# Side-chain variants of a minibinder against AcpXL

The starting design is a 65-residue minibinder modelled with two helices lying against AcpXL, an acyl carrier protein from Alphaproteobacteria.

Target sequence: MSSIQDRVIRIIAEQAVLEPSDVTLDSTLEDLGIDSLGLVESIFAIEEAFDISVPFNANEPSESDFDISSVRTIVAGIERLIAEQS

Starting design: SRPRMIYIAMFIVGAVFLKGKLEELRAEGYTREEIREILSRLKRENYDELLEIALRIVAEMEANQ

The two are predicted to dock like this:
């Protein structure tokens, strides 16, 4: 069981006002009803939880910098950033 | 679809704007609760401007098809 995955899911679920069991790896933020404010607050909580910096505020219009298309891609991105920013 | 493209564009534009503001407020020592309230107000106050940017992005994406 991935400790990182579980913690990210709990943060996202809190923002969506859902139980963690209602959030799957294939869930999108749209499916969960999370708007841009909810995303930013989730990222803030994740940054604090893992002591990392998520590069979401770049002016680059590239969707590949940090992929938020699903919970799965978010978890993968966070895992990558933790490994890079140890 | 166009409504989904607008949703995605507005989501990204809003997130970039709010993340920048959050970083400023953290540096100034605001609490999490204060930041949430301030960001909610800023999004509401700037909604039309953010939407205008999002619509321009969607128009550019459509022109490049």
């Amino acid at each position: 069981m991935s400790s990182i995955q579980d913690r990210v899911i709990r943060i996202i679920a809190e923002q969506a006002v859902l139980e963690p069991s209602d959030v799957t790896l294939d869930s999108t933020l749209e499916d969960l009803g999370i708007d841009s404010l909810g995303l930013v607050e989730s990222i803030f909580a994740i940054e604090e939880a893992f002591d990392i910096s998520v590069p979401f505020n770049a002016n680059e219009p590239s969707e590949s910098d940090f992929d938020i298309s699903s919970v799965r891609t978010i978890v993968a991105g966070i895992e990558r950033l933790i490994a890079e920013q140890s | 679809s166009r409504p989904r493209m607008i949703y995605i564009a507005m989501f990204i534009v809003g997130a970039v704007f709010l993340k920048g503001k959050l970083e400023e407020l953290r540096a100034e020592g605001y609490t999490r609760e204060e930041i949430r309230e301030i960001l909610s107000r800023l999004k509401r106050e700037n909604y039309d401007e953010l939407l205008e940017i999002a619509l321009r992005i969607v128009a550019e994406m459509e022109a490049n098809q």

On the binder's first helix, F11 nestles among target L29, D35, S36, L39 and I68, while binder A15, L18 and L22 follow a largely nonpolar strip that includes target F56, L37, V40 and F44. The second helix sets binder L39 against target L37. Around this core, binder R4, K19, R26, R32, R36 and K43 pair with the target's acidic residues. Nothing here is measured: the structures are predictions, and each effect on binding is a computed judgment of the modelled interface.

## 1. A15L/L18T

A15L/L18T is computed to be unfavorable relative to the starting design. Binder A15 originally rests on target F56, and binder L18 on target S36 and L37. The variant cannot be placed reliably, so its contacts are unknown and neither edit can be singled out.

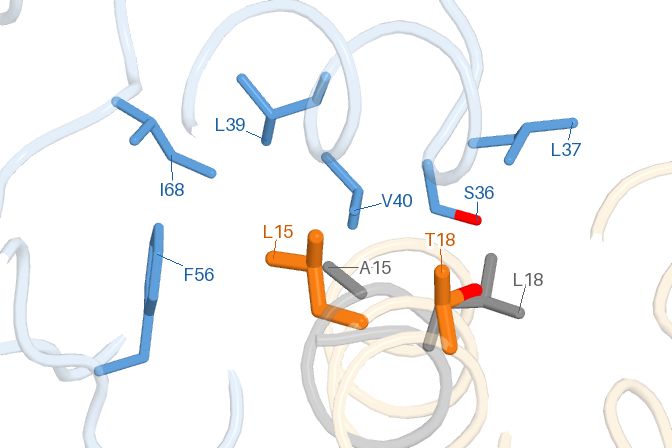
A15L/L18T near target S36, L37 and F56, with old side chains in gray, new ones in orange and target residues in blue. Dashes in these pictures mark polar contacts in a single prediction; the text counts only contacts that most of the models share.

## 2. A15V/D48P

For A15V/D48P, the computed effect is strongly unfavorable. Binder A15 lies against target F56, binder D48 has no stable partner, and the variant has no dependable binding geometry. Valine may crowd the interface, or proline may disrupt the second helix.

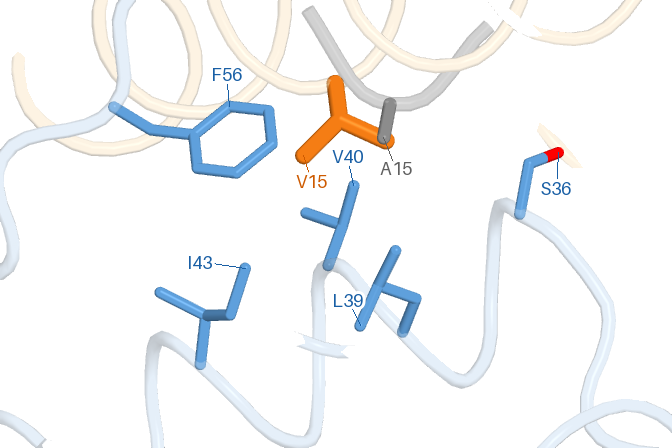
A15V near target V40, I43 and F56.

## 3. L39M

L39M is computed to be neutral and is not kept. Methionine preserves the binder leucine's contact with target L37 and also reaches V40, while binder K19 gains a hydrogen bond to the backbone of target V54. A flexible nonpolar replacement seems tolerated, although the added contacts bring no predicted benefit.

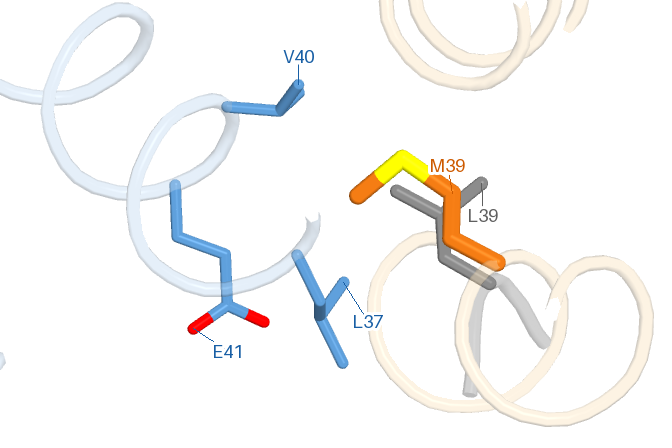
L39M beside target L37, V40 and E41.

## 4. F11L/S40F

Together, F11L/S40F are computed to be highly unfavorable. Beforehand, binder F11 fills the site around target L29, L39 and I68, and binder S40 only grazes target L37. No trustworthy arrangement emerges afterward. Leucine may underfill the site, or the new phenylalanine may be too bulky.

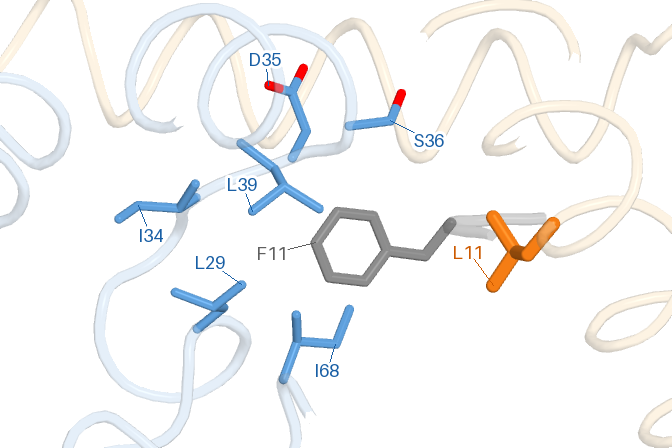
F11L near target L29, L39 and I68, with the variant laid onto the earlier design's pose.

## 5. K19M/E23R

The prediction for K19M/E23R is unfavorable. Methionine cannot form the salt bridge that binder K19 makes with target E47, whereas binder E23 has no persistent contact to lose. The missing salt bridge is a plausible cause, but the edits are coupled and the variant's placement is uncertain.

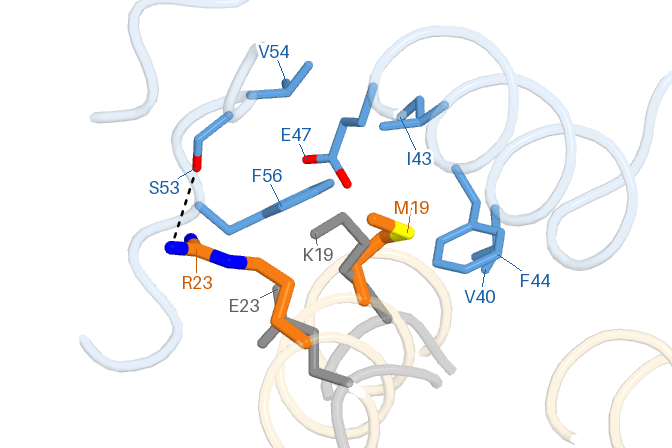
K19M/E23R near target I43, F44 and E47.

## 6. R4K

R4K leaves predicted binding essentially unchanged, so the starting design remains the best design so far. Lysine retains the salt bridge to target E30, suggesting that either positive side chain serves here. Elsewhere, binder E23 comes close to the like-charged target E47.

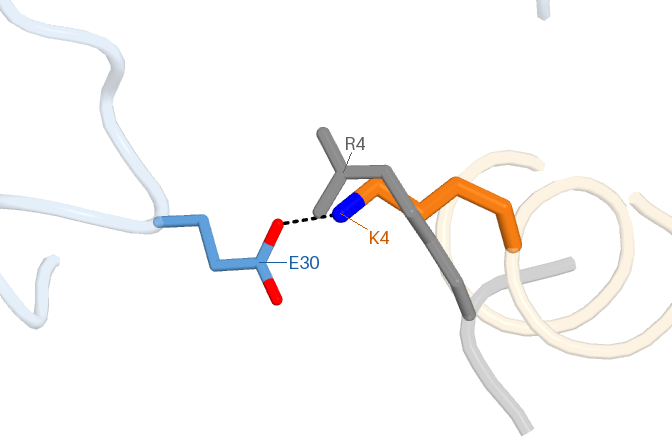
R4K beside target E30.

## 7. K19R

K19R is computed to be favorable and is carried forward. Arginine keeps the salt bridge with target E47, adds packing against V40 and donates a hydrogen bond to the V54 backbone. Its long chain and broad charged tip may help it engage the target's helix and adjoining loop at once.

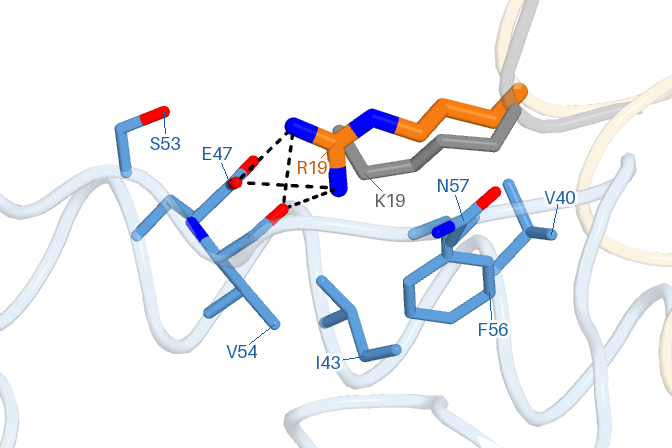
K19R with target V40, E47 and V54.

## 8. L18I

L18I proves strongly unfavorable in the calculation. Binder L18 sits against target S36 and L37, but the isoleucine variant finds no convincing position on the target. Because the two side chains are the same size, shape is the likely issue: isoleucine branches next to the backbone and may fit this helical position poorly.

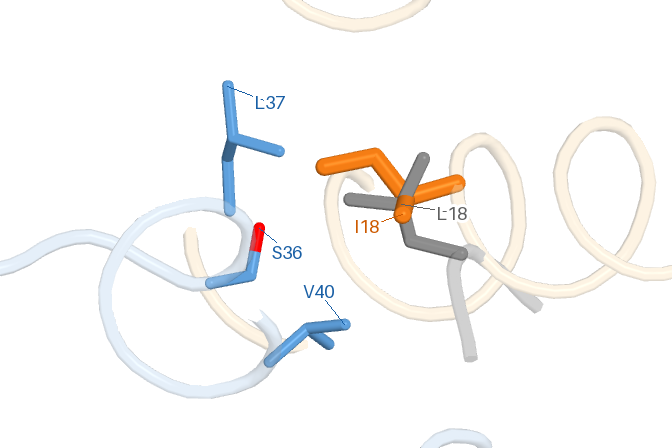
L18I near target S36, L37 and V40.

## 9. G14Q

G14Q is computed to be strongly favorable, and it joins K19R in the best design so far. Glycine, in the binder's first helix, scarcely reaches target S36, whereas glutamine lies against that serine and hydrogen-bonds to it. The amide probably fills a gap with a suitable polar partner, and replacing glycine may also steady the helix.

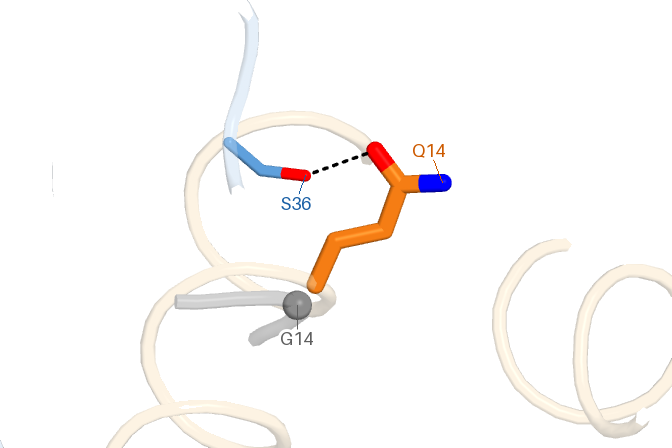
G14Q beside target S36.

## 10. F11H

With F11H, the computed result is markedly unfavorable. Histidine still touches target D35 and forms a hydrogen bond to the I34 backbone, but loses phenylalanine's packing with target L29, S36, L39 and I68. Farther away, binder L22 and R36 stop packing against target V40 and E41, respectively, and binder R26 loses its salt bridge to target E47, although binder V16 now meets target N57. A smaller, polar ring appears ill suited to this mostly hydrophobic site.

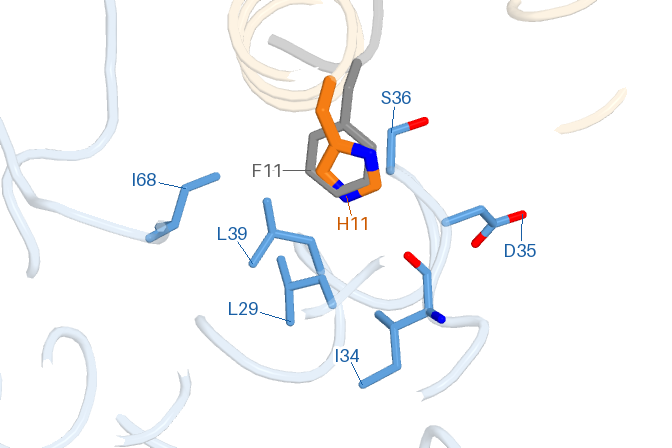
F11H among target L29, I34, D35, L39 and I68.

## 11. Q14L

Q14L is computed to be unfavorable, so glutamine stays. Leucine only brushes target S36 and cannot hydrogen-bond through its side chain, and binder K43 also loses its hydrogen bond to that serine. This suggests that glutamine supplies useful polar chemistry as well as bulk.

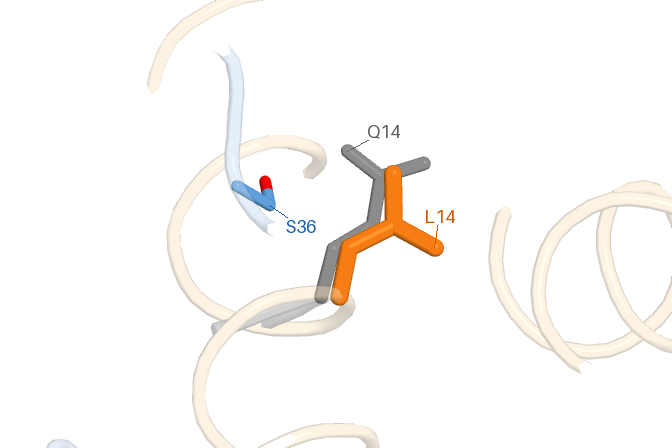
Q14L beside target S36.

## 12. R19K/E23D

R19K/E23D is computed to be favorable and becomes the best design so far. Like arginine, the restored lysine bonds with target E47 and the V54 backbone, but its packing shifts from target F56 and N57 to I43 and F56. Binder position 23 gives up a hydrogen bond to target N57, and the new aspartate sits near the negative charge of target E47, which does not explain a gain.

The benefit may come from new packing elsewhere: binder V16, L18 and I35 meet target N57, V40 and F44, respectively. Neither edit can be credited alone.

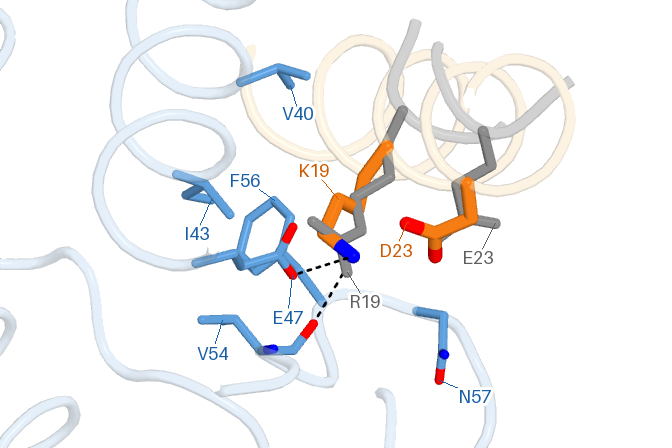
R19K/E23D with target I43, E47, V54, F56 and N57.

## 13. L39Y

The computed effect of L39Y is highly unfavorable. Binder L39 leans on target L37 from the second helix, and with tyrosine the complex is too uncertain to assign contacts. Given the earlier tolerance of methionine, a rigid, bulky ring may be more than this space accepts.

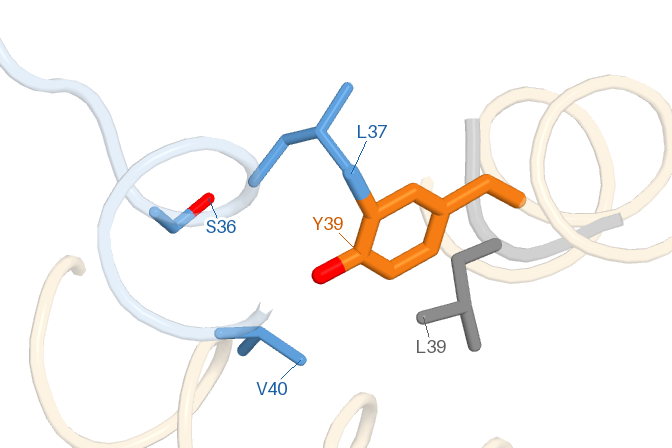
L39Y near target S36, L37 and V40.

## 14. A15H

A15H is computed to be strongly unfavorable. Alanine fits against target F56, while the histidine variant has no reliable placement. This isolated edit suggests little spare room at binder position 15, consistent with the paired variants carrying leucine or valine there.

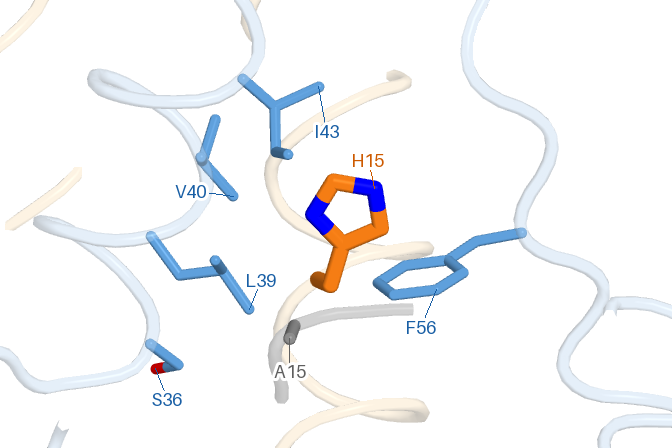
A15H near target V40, I43 and F56.

## 15. L22V

L22V comes out as unfavorable in the prediction. Both side chains contact target V40 and F44, so the partners alone do not explain the result. The shorter valine may cover this hydrophobic patch less snugly.

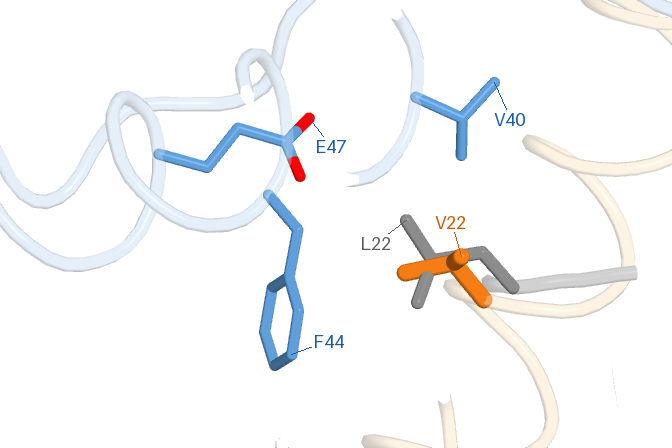
L22V beside target V40 and F44.

## 16. L22I

For L22I, the calculation is strongly unfavorable. Contact with target V40 and F44 again persists, while the salt bridge to target E48 passes from binder R26 to R32. These changes do not readily account for so large an effect. Both valine and isoleucine branch at the β-carbon, which may suit this helical site less well than leucine's shape.

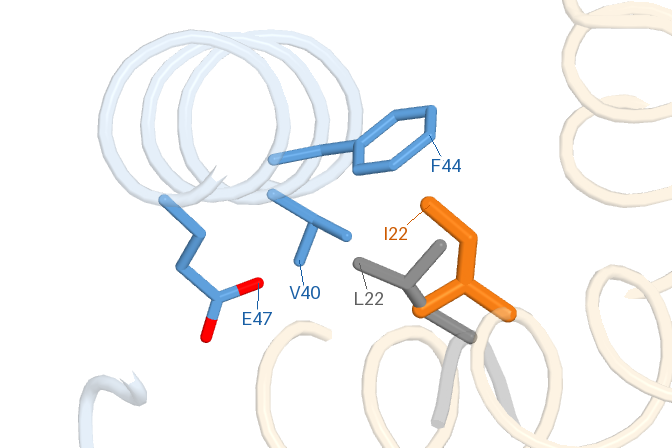
L22I beside target V40 and F44.

## 17. V16A/L18Y

V16A/L18Y is computed to be very unfavorable. Binder position 16 trades target F56 and N57 for A58. Tyrosine at binder position 18 keeps target L37 and V40 and adds S36, while binder K43 loses its hydrogen bond to that serine. Lost packing on the target loop, crowding near the serine, or both could be responsible.

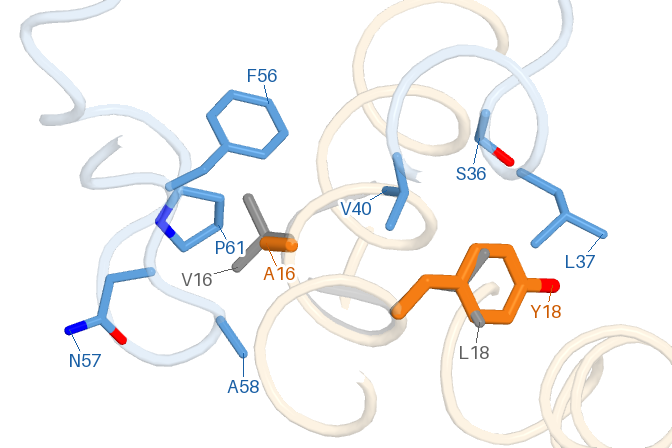
V16A/L18Y with target S36, L37, V40, F56, N57 and A58.

## 18. K19I

K19I has a strongly unfavorable computed effect. Isoleucine retains contact with target F56 but loses the packing with I43, the salt bridge to E47 and the hydrogen bond to the V54 backbone. Binder V16 also parts from target N57, and binder R32 replaces R26 as the partner of target E48. Along with the other variants at this position, this points to a need for a long, positive side chain.

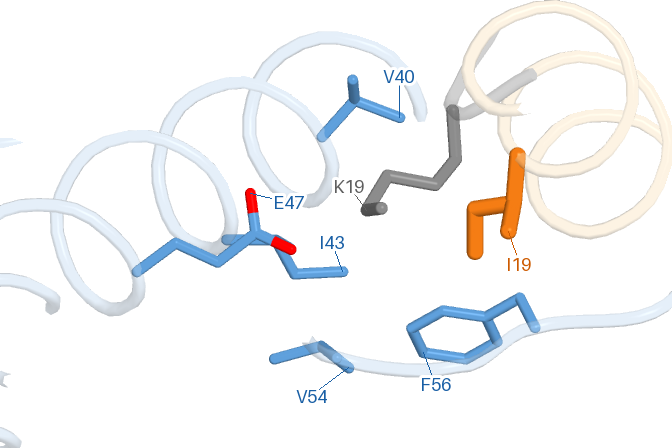
K19I with target I43, E47, V54 and F56.

## The best design and what the target favors

The best design overall is variant 12, which differs from the start by G14Q/E23D, with position 19 back at lysine. Its interface is confidently modelled, and its predicted binding is far more favorable than that of the starting design.

Final design: SRPRMIYIAMFIVQAVFLKGKLDELRAEGYTREEIREILSRLKRENYDELLEIALRIVAEMEANQ

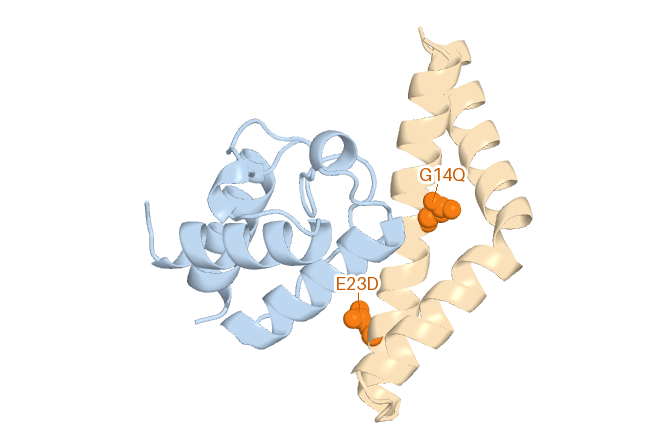
The whole final complex, with the target in pale blue, the binder in pale orange and the side chains changed by G14Q/E23D as orange spheres.

The predictions favor a closely fitted nonpolar core. On the binder, this means phenylalanine at 11 for the site around target L29, L39 and I68, a small alanine at 15 against target F56, and leucines at 18 and 22 along target L37, V40 and F44. Binder position 39 accepts leucine or methionine.

Beside that core, they favor glutamine at binder position 14 to hydrogen-bond with target S36, and lysine or arginine at binder position 19 to reach target E47 and the V54 backbone. Binder D23 is supported only in combination with K19. Positive side chains at binder positions 4, 26, 36 and 43 complement the target's acidic rim, although the last three are not varied.

The predictions argue against β-branched residues at binder positions 18 and 22, histidine at 11, added bulk at 15, leucine in place of glutamine at 14, tyrosine at 39 and a nonpolar side chain at 19.